Q: The target is a histidine triad (HIT) family protein from Bacillota: MDCIFCKLANGEIATDMVYEDENVAAFRDMNPVTPVHILVVPKKHYESLEAIPFEEMDIVSDIHKAIRKIAKQEGFAEDGYRVINNCGEHGGQEVLHIHYHLLAGKPLTKLVTD

The starting nanobody, numbered sequentially like the target, is: EVQLVESGGRLVRTGGSLRLSCAASGFTIRGYAIGWFRQAPGKEREVVAAILVIFGITWHADFVKGRFTISRDNAKNTVYLQMNSLKPEDTAVYYCAAHDTRDSSYEFKYWGQGTQVTVSS

In silico complex, binder last:
């Protein structure tokens, strides 16, 4: 079975998309840790931030643009939100397709939890 | 050691329902993608449904969409396949399999022994 985030991002697996454009897809984490917990991923497969060739780093800009659009659409842009990318084992990355956690809907306190 | 044990397969009538269980031991399912696969006699094994447990994200093949639902119980370290509106073409041995989501191979390396589902006319 191929990468499940690739399948989700490219519509091979049906899910309720929060956001979609040519290069980026976003869908809700179904085990959320905050009232808003959205996963934002590129449609092209990169295993991690470190796996993106420098000449292809525009995808990171596309992801952040999508995050700003989502925050406005969902109504939390003014209150604020946290964006997390976990890279590699020590960063706590648990799926080998780069993804950003978008967390919102309540005040966030500690920078790092256990 | 890593082990997956399927159960719940049996003979049912067309239109009936059945719930399969996949009990995992030797690892916690949270760090895995768990899939249900099936293989009918003389056919290639095909994926039926999968769950990326950490995010609770599920996938169902088109041929079972609306009829089958994958779910899990983290406390029991178990994944389920609820099968409704069964058809004779759903007759197969059903396997569960696990893929460590931190493994770059994207390969389901751990497999159960299978449980037979038979749907009669």
């Amino acid at each position: 079975m191929d990468c499940i985030f690739c399948k989700l991002a490219n519509g091979e697996i049906a899910t309720d998309m929060v956001y979609e454009d040519e290069n980026v897809a976003a869908f809700r984490d179904m085990n959320p840790v905050t009232p808003v917990h959205i996963l934002v991923v590129p449609k092209k497969h990169y295993e991690s931030l470190e796996a993106i060739p420098f000449e292809e780093m525009d995808i990171v800009s596309d992801i952040h643009k999508a995050i700003r659009k989502i925050a406005k659409q969902e109504g939390f842009a003014e209150d604020g939100y946290r964006v997390i990318n976990n890279c590699g084992e020590h960063g706590g990355q648990e799926v080998l397709h780069i993804h950003y956690h978008l967390l919102a809907g309540k005040p966030l306190t500690k920078l790092v939890t256990d | 050691e890593v082990q997956l044990v399927e159960s719940g397969g049996r003979l049912v009538r067309t239109g009936g329902s059945l719930r399969l269980s996949c009990a995992a031991s030797g690892f916690t399912i949270r760090g895995y993608a768990i899939g249900w696969f099936r293989q009918a006699p003389g056919k290639e094994r095909e994926v039926v449904a999968a769950i990326l447990v950490i995010f609770g994200i599920t996938w169902h093949a088109d041929f079972v969409k609306g009829r089958f639902t994958i779910s899990r119980d983290n406390a029991k370290n178990t994944v389920y396949l609820q099968m409704n509106s069964l058809k004779p073409e759903d007759t197969a041995v059903y396997y569960c399999a696990a893929h460590d989501t931190r493994d770059s191979s994207y390969e389901f390396k751990y497999w159960g022994q299978g449980t037979q589902v038979t749907v009669s006319s």

A: The structures are computed rather than measured, so every effect on binding is a prediction.

Q: What do the binder substitutions G56S and R102W do?

A: The predicted effect is strongly negative. In the starting binder, Gly56 in CDR2 grazes target Met30 and Asn31, while Arg102 in CDR3 rests against target Glu94. Both replacements add bulk, but the variant cannot be placed reliably on the target, so neither can be singled out.

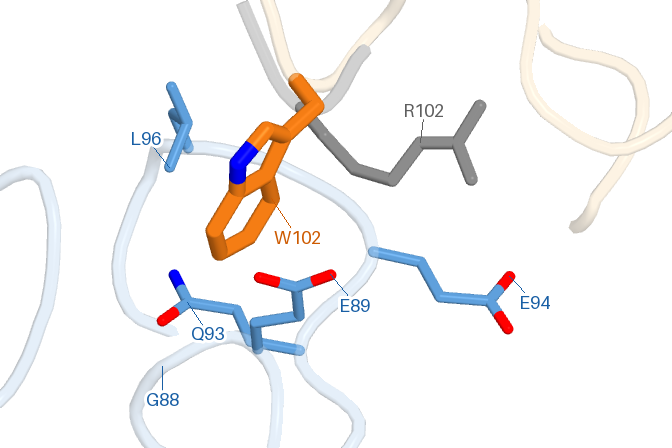
R102W, with the old side chain gray, the new one orange, and target residues including Gln93, Glu94 and Leu96 blue. The close-ups each come from a single predicted structure, whose polar contacts are dashed; the text follows the consensus of the predictions, so the two can differ.

Q: What about S105R with Y106F, both in CDR3?

A: This pair outperforms the start in silico and becomes the running best. Binder Tyr106 hydrogen-bonds to target His45, Glu47 and the Leu96 backbone. Phe106 instead makes a backbone hydrogen bond with target Asp2 and lies against Cys3, Ile4 and Lys7. Without its hydroxyl, the ring may suit this less polar surface.

Binder Arg105 just reaches target Asp2, whereas Ser105 has no steady partner. The pair gains despite losing some contacts with target residues Glu94 to Leu96, though the credit cannot be divided.

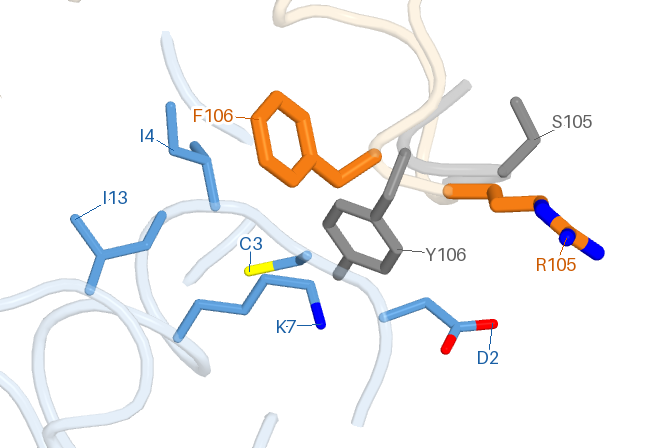
Y106F and S105R near target Asp2, Cys3, Ile4 and Lys7, with the old binder laid onto the new pose.

Q: How does that design respond to I57V and S104A?

A: It underperforms the running best in silico. Binder Val57 in CDR2 meets target Leu8 and Phe27 just as Ile57 does, and binder position 104 in CDR3 makes only glancing contact either way. The shorter valine might fill the hydrophobic patch less well, but the contacts don't settle the cause.

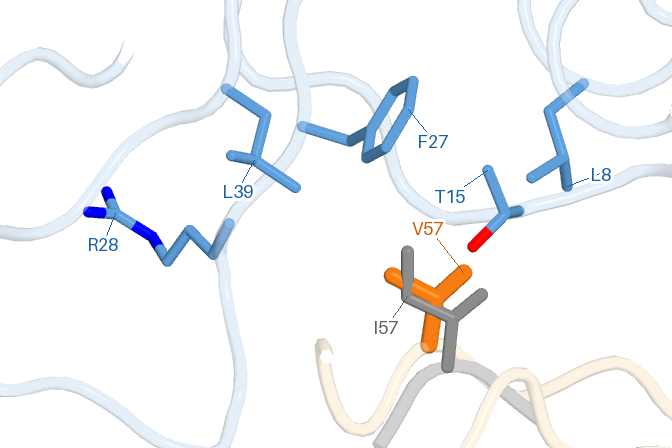
I57V beside target Leu8, Thr15 and Phe27.

Q: And W59F together with R102I?

A: The predicted effect is sharply negative. Binder Trp59 in CDR2 covers target Ile4 and Ile13, while binder Arg102 only brushes target Glu94 and Leu96. A smaller ring could cover those isoleucines less fully, though the variant gives no dependable pose to check this against.

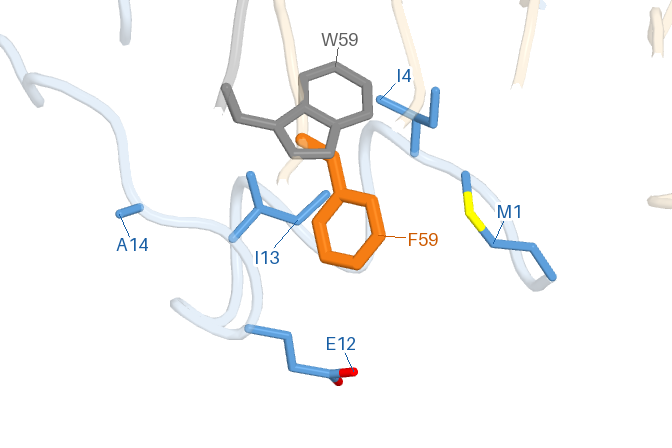
W59F near target Ile4, Glu12 and Ile13.

Q: What happens with L52V and G56L in CDR2?

A: They underperform badly in silico, leaving the binder's placement uncertain. Binder Leu52 sits against target Ile4 and Phe5, which valine may struggle to reach. At binder position 56, next to target Met30 and Asn31, leucine may crowd the loop or restrict a backbone shape that glycine allows.

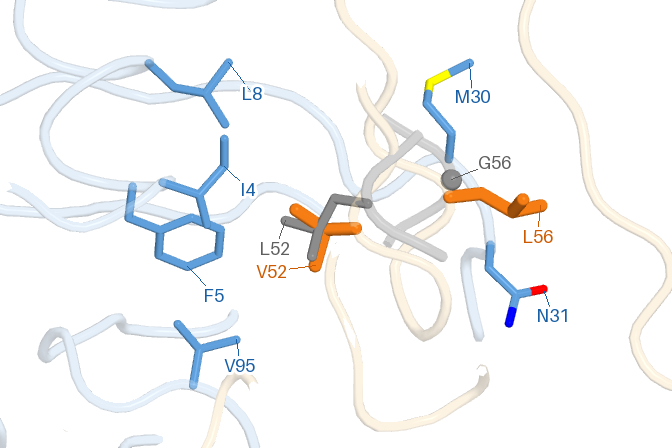
L52V and G56L with target Ile4, Phe5, Met30 and Asn31.

Q: What does T101I do alone?

A: Its predicted effect is positive, and it joins S105R and Y106F in the running best. Binder Thr101 in CDR3 hydrogen-bonds to the backbone of target Glu94. Ile101 gives up that bond and only skims target Glu94 and Val95, but binder Ile54 gains packing against Val95. The benefit may therefore be indirect, through how the neighboring loops settle.

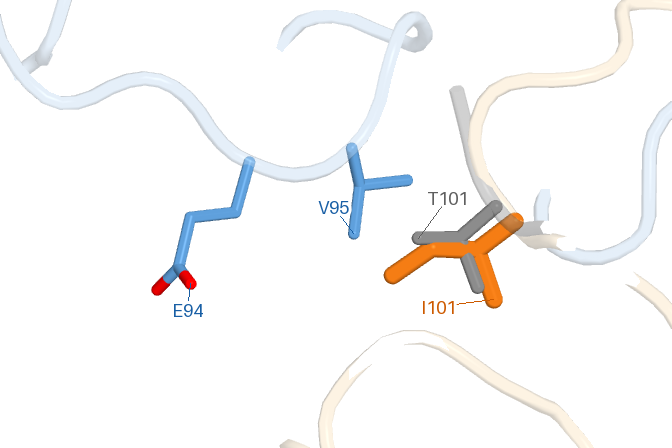
T101I next to target Glu94 and Val95.

Q: How do R102H and F106W fare?

A: They underperform the running best by a wide margin in silico. Binder Trp106 keeps Phe106's backbone bond to target Asp2 and its contacts with Ile4, Lys7 and Ile13, adding packing against Asp2. Binder position 102 trades a faint contact with target Leu96 for one with Glu94, and binder Ile54 loses target Val95. These modest shifts don't explain so large a drop.

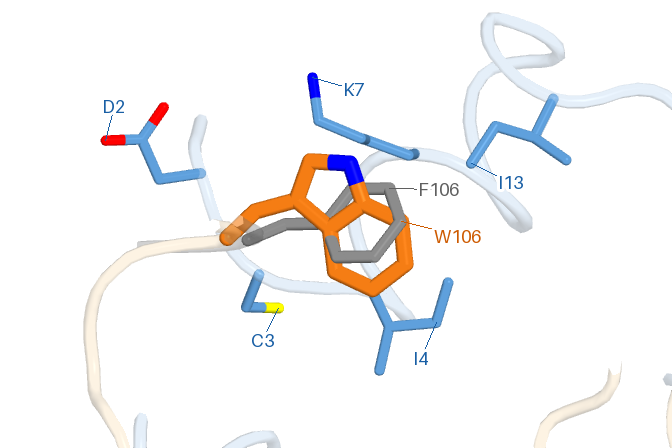
F106W among target Asp2, Ile4, Lys7 and Ile13.

Q: What about R105H and F106D?

A: Here the predicted effect is strongly negative, and no reliable pose emerges. Binder Arg105 has little contact to lose, but Asp106 puts a short, charged side chain where the binder's ring meets target Ile4, Lys7 and Ile13. Lost hydrophobic packing is a plausible cause, although the trial doesn't isolate it.

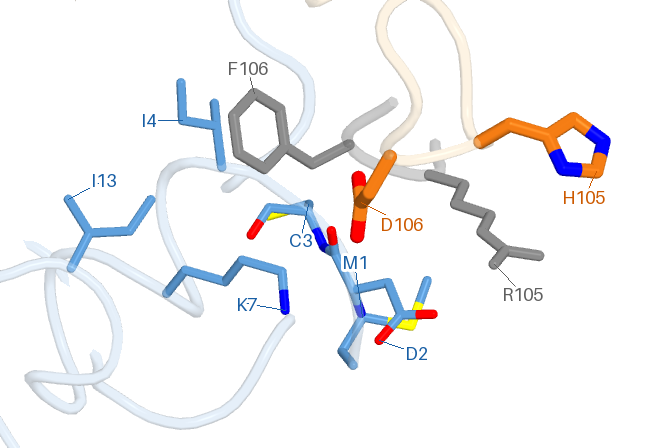
F106D and R105H near target Asp2, Ile4, Lys7 and Ile13, with the variant laid onto the earlier design's pose.

Q: Suppose the substitutions are R30Y and L52Q?

A: The variant underperforms severely in silico and has no convincing placement. Binder Arg30 in CDR1 forms a salt bridge with target Glu94, which neutral tyrosine cannot reproduce. Glutamine also brings a polar amide to where binder Leu52 touches target Ile4. Either change could be costly.

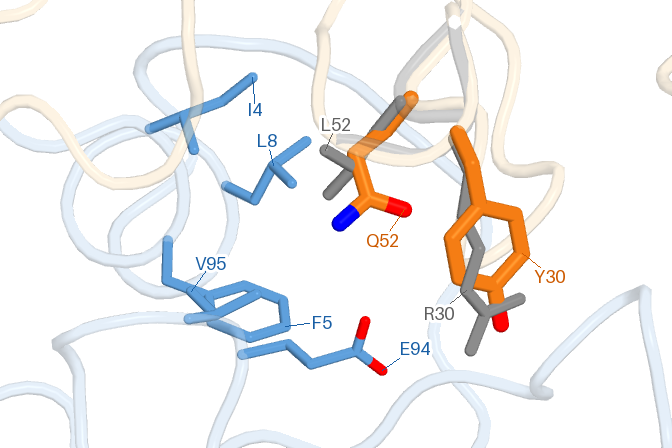
R30Y and L52Q near target Ile4, Phe5 and Glu94, with the variant laid onto the earlier design's pose.

Q: What comes of F55W with F106V?

A: A large negative effect is predicted, with no trustworthy pose. Binder Phe55 in CDR2 nestles among target Phe5, Asp29, Leu39 and Val95, and its backbone bonds to that of Met30. Tryptophan may be too big for this pocket, while valine at binder position 106 may be too small to span target Ile4, Lys7 and Ile13.

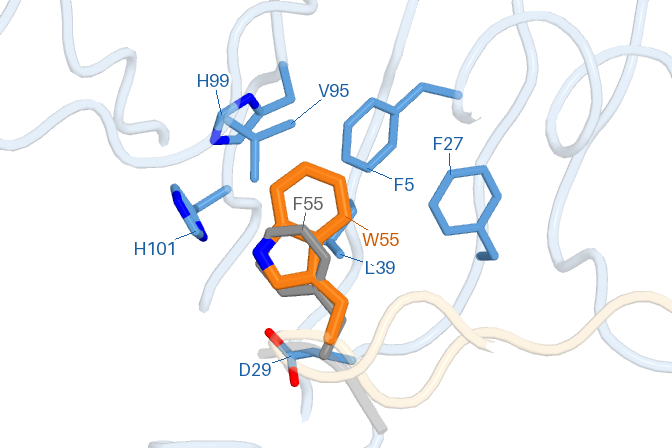
F55W among target Phe5, Asp29, Leu39 and Val95.

Q: And W59I by itself?

A: It underperforms in silico. Binder Trp59 stretches across target Ile4, Leu8 and Ile13, whereas Ile59 reaches only Ile13. Binder Ile57 and Thr58 also lose their contacts with target Thr15, and binder Ile54 loses target Val95. Hydrophobicity alone seems insufficient here, and the broad indole may help seat the rest of CDR2.

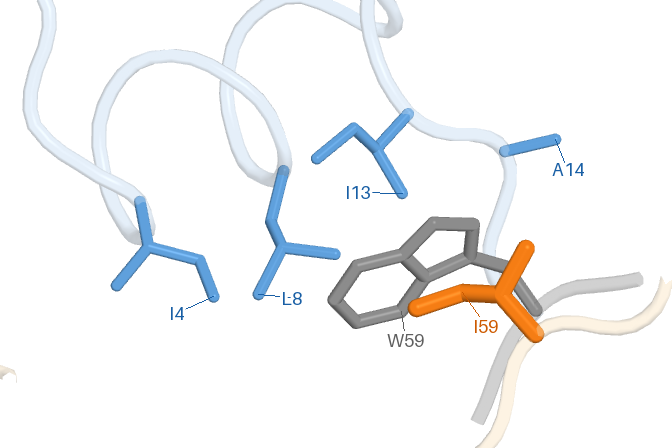
W59I beside target Ile4, Leu8 and Ile13.

Q: What do I54D and G56I do?

A: Their predicted effect is heavily negative, and the binding geometry is unresolved. Binder Ile54 leans on target Glu94 and Val95 while its backbone bonds to Asn31. Aspartate there could repel Glu94. Binder Gly56 may also need to stay small: serine, leucine and isoleucine all accompany large drops, though always alongside another substitution.

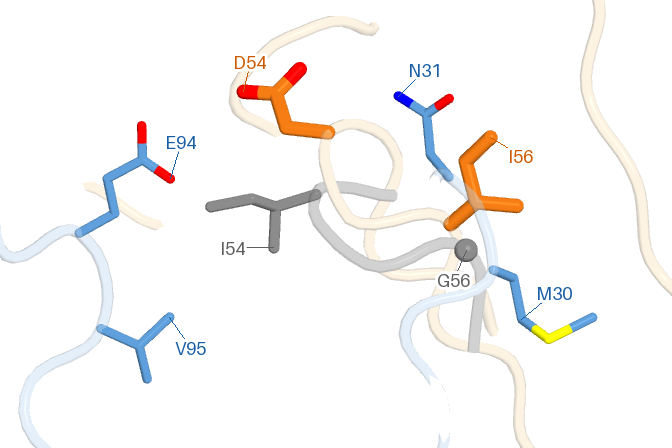
I54D and G56I with target Met30, Asn31, Glu94 and Val95.

Q: How about A33V and S104V?

A: The pair outperforms the running best in silico, and both are carried forward. Binder Ser104 merely grazes target Asp2 and Cys3, but Val104 settles against target Leu96, a natural hydrophobic partner. Binder position 33 in CDR1 stays in light contact with target Ile4, and binder Ile54 loses target Val95. The new packing is a likely contributor, though Val33 may matter too.

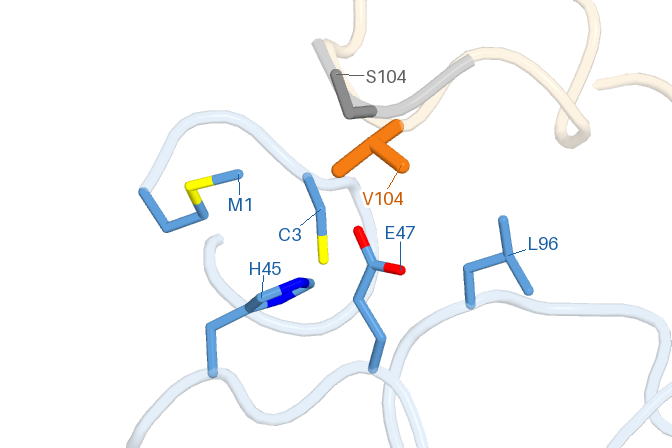
S104V near target Cys3, His45, Glu47 and Leu96.

Q: What follows from I101D and V104M?

A: The predicted effect is strongly negative. Binder Asp101 loses Ile101's light contact with target Glu94 and Val95, perhaps through charge repulsion. Binder Met104 leaves target Leu96 for Met1, His45 and Glu47. Elsewhere, binder Ile57 loses target Thr15 and binder Phe106 loses target Ile13, suggesting a wider disturbance.

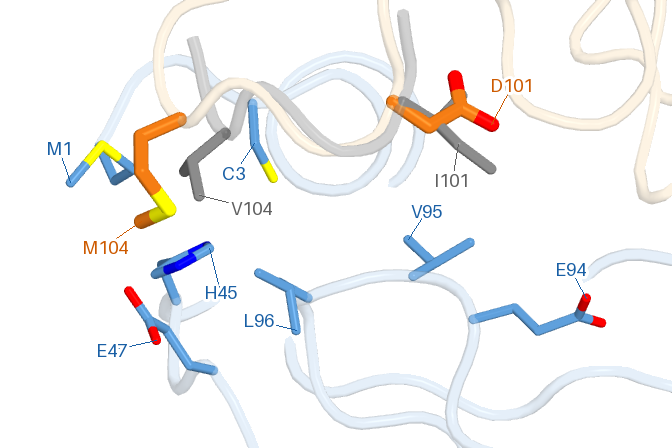
V104M and I101D with target Met1, His45, Glu47, Glu94 and Leu96.

Q: What does T58M do in CDR2?

A: Its predicted effect is about neutral, so the running best keeps Thr58. That residue's backbone hydrogen bond to target Thr15 fades to a slight touch with methionine. Binder Val104 gains target Met1 while binder Phe106 loses target Ile13, so the changes may offset one another.

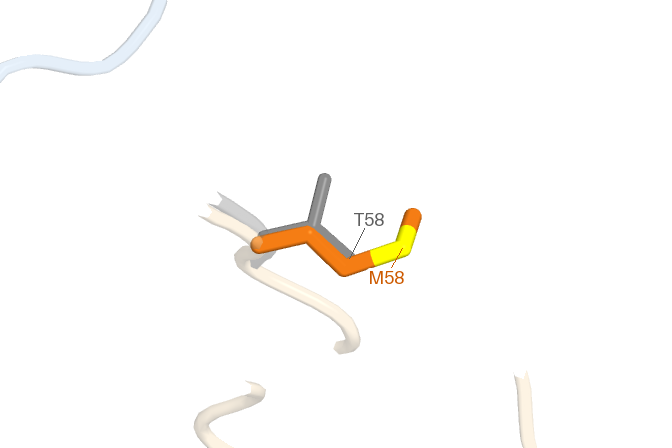
T58M, with no target residue close enough to be drawn.

Q: How does L52D with F106I compare?

A: It greatly underperforms the running best in silico, and where it would sit is unclear. Binder Leu52 now only brushes target Phe5 and Leu8, but a charge may be unwelcome in such nonpolar surroundings. Binder Phe106 lies across target Cys3, Ile4, Lys7 and Ile13, a surface that branched isoleucine may cover less well than a flat ring. The two effects cannot be separated.

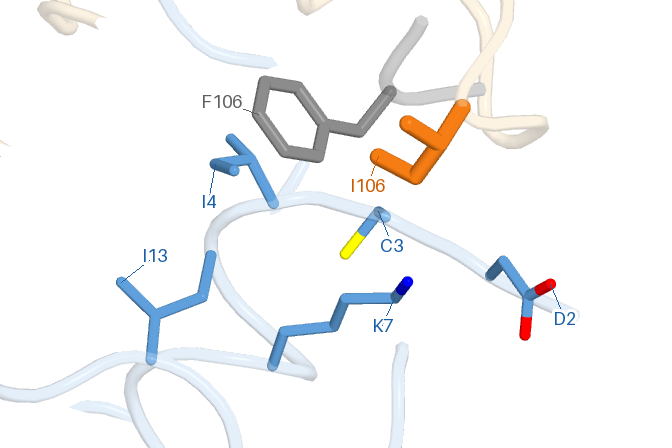
F106I beside target Asp2, Cys3, Ile4, Lys7 and Ile13.

Q: And D100S in CDR3?

A: It performs about level in silico and is not carried forward. Neither aspartate nor serine at this binder position holds a steady contact with the target, which may be why removing the charge matters little.

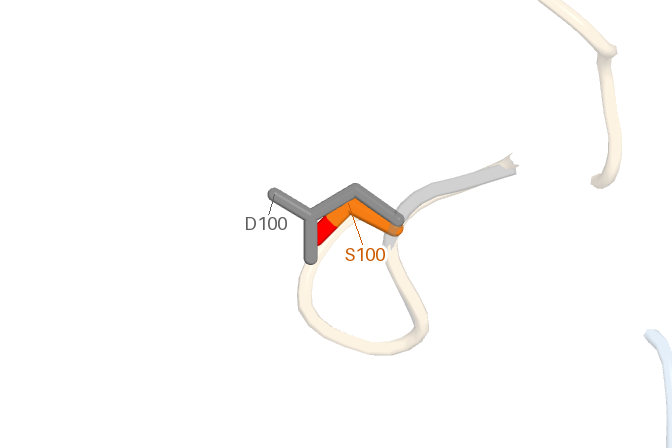
D100S, with no target residue near enough to appear.

Q: What does W59V do?

A: The predicted effect is negative. Like isoleucine before it, binder Val59 keeps target Ile13 but gives up the tryptophan's contacts with Ile4 and Leu8. Binder Val104 picks up target Glu47, apparently without making up the difference. Both single substitutions suggest that position 59 needs a broad side chain.

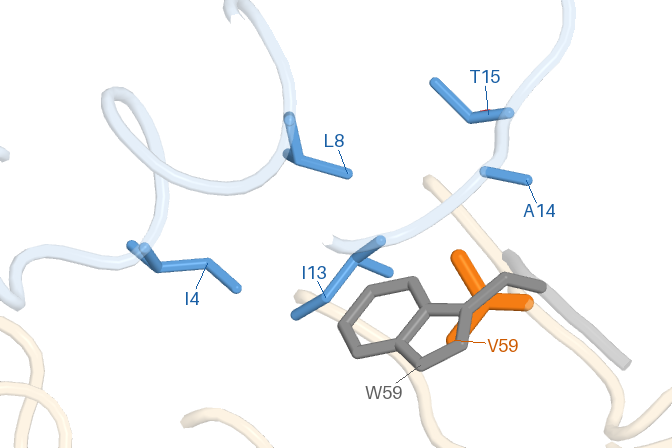
W59V near target Ile4, Leu8 and Ile13.

Q: What about T58N with I101R?

A: The pair underperforms in silico. Where binder Ile101 only skims the surface, Arg101 packs against target Glu94, forms a salt bridge with it and hydrogen-bonds to its backbone. But binder Asn58 lacks Thr58's bond to target Thr15, and binder Phe55, Ile57 and Phe106 lose target Val95, Thr15 and Ile13, respectively. Those scattered losses may outweigh the new bonds, and either substitution could be responsible.

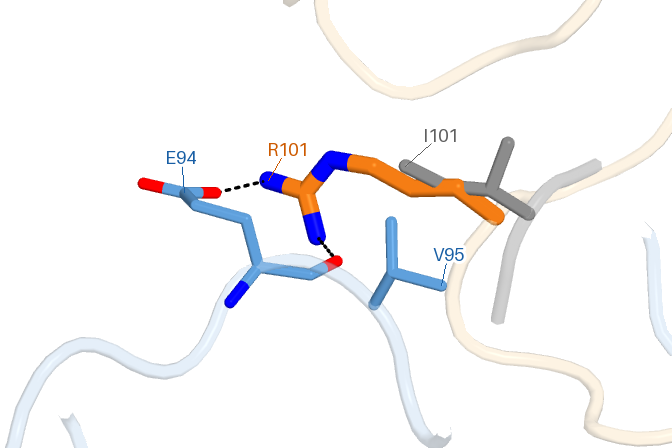
I101R next to target Glu94 and Val95.

Q: Which design is best overall?

A: The one carrying A33V, T101I, S104V, S105R and Y106F. It far outperforms the start in silico, though confidence in its predicted interface is only moderate.

Its sequence is: EVQLVESGGRLVRTGGSLRLSCAASGFTIRGYVIGWFRQAPGKEREVVAAILVIFGITWHADFVKGRFTISRDNAKNTVYLQMNSLKPEDTAVYYCAAHDIRDVRFEFKYWGQGTQVTVSS

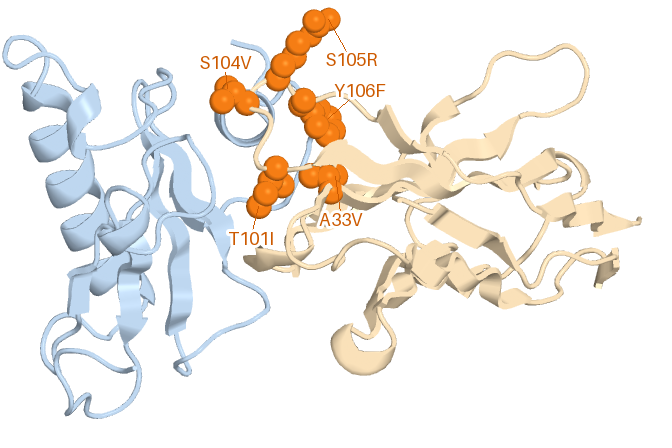
The whole final complex, with the target pale blue, the binder pale orange and the side chains that differ from the start as orange spheres.

Q: What does this target want from a binder?

A: The predictions favor a largely hydrophobic face. In the binder's CDR2, Phe55 fills the pocket around target Phe5, Leu39 and Val95, Ile57 meets target Leu8, Thr15 and Phe27, and Trp59 spans target Ile4, Leu8 and Ile13. In CDR3, they favor Phe106 against the target's N-terminal region, compact Val104 against target Leu96, and isoleucine over threonine at 101.

Polar contacts complete the modelled interface. Binder Arg30 pairs with target Glu94, binder Arg72 and the backbones of Val53 and Ile54 bond to target Asn31, and the backbone of binder Phe106 bonds to target Asp2.

The clearest thing to avoid is shrinking binder Trp59. On the weaker evidence of paired substitutions, the predictions also disfavor replacing binder Gly56, Arg102 or Phe106, enlarging Phe55, and putting aspartate at 52, 54 or 101. They favor keeping the broad packing intact over trading it for an extra salt bridge.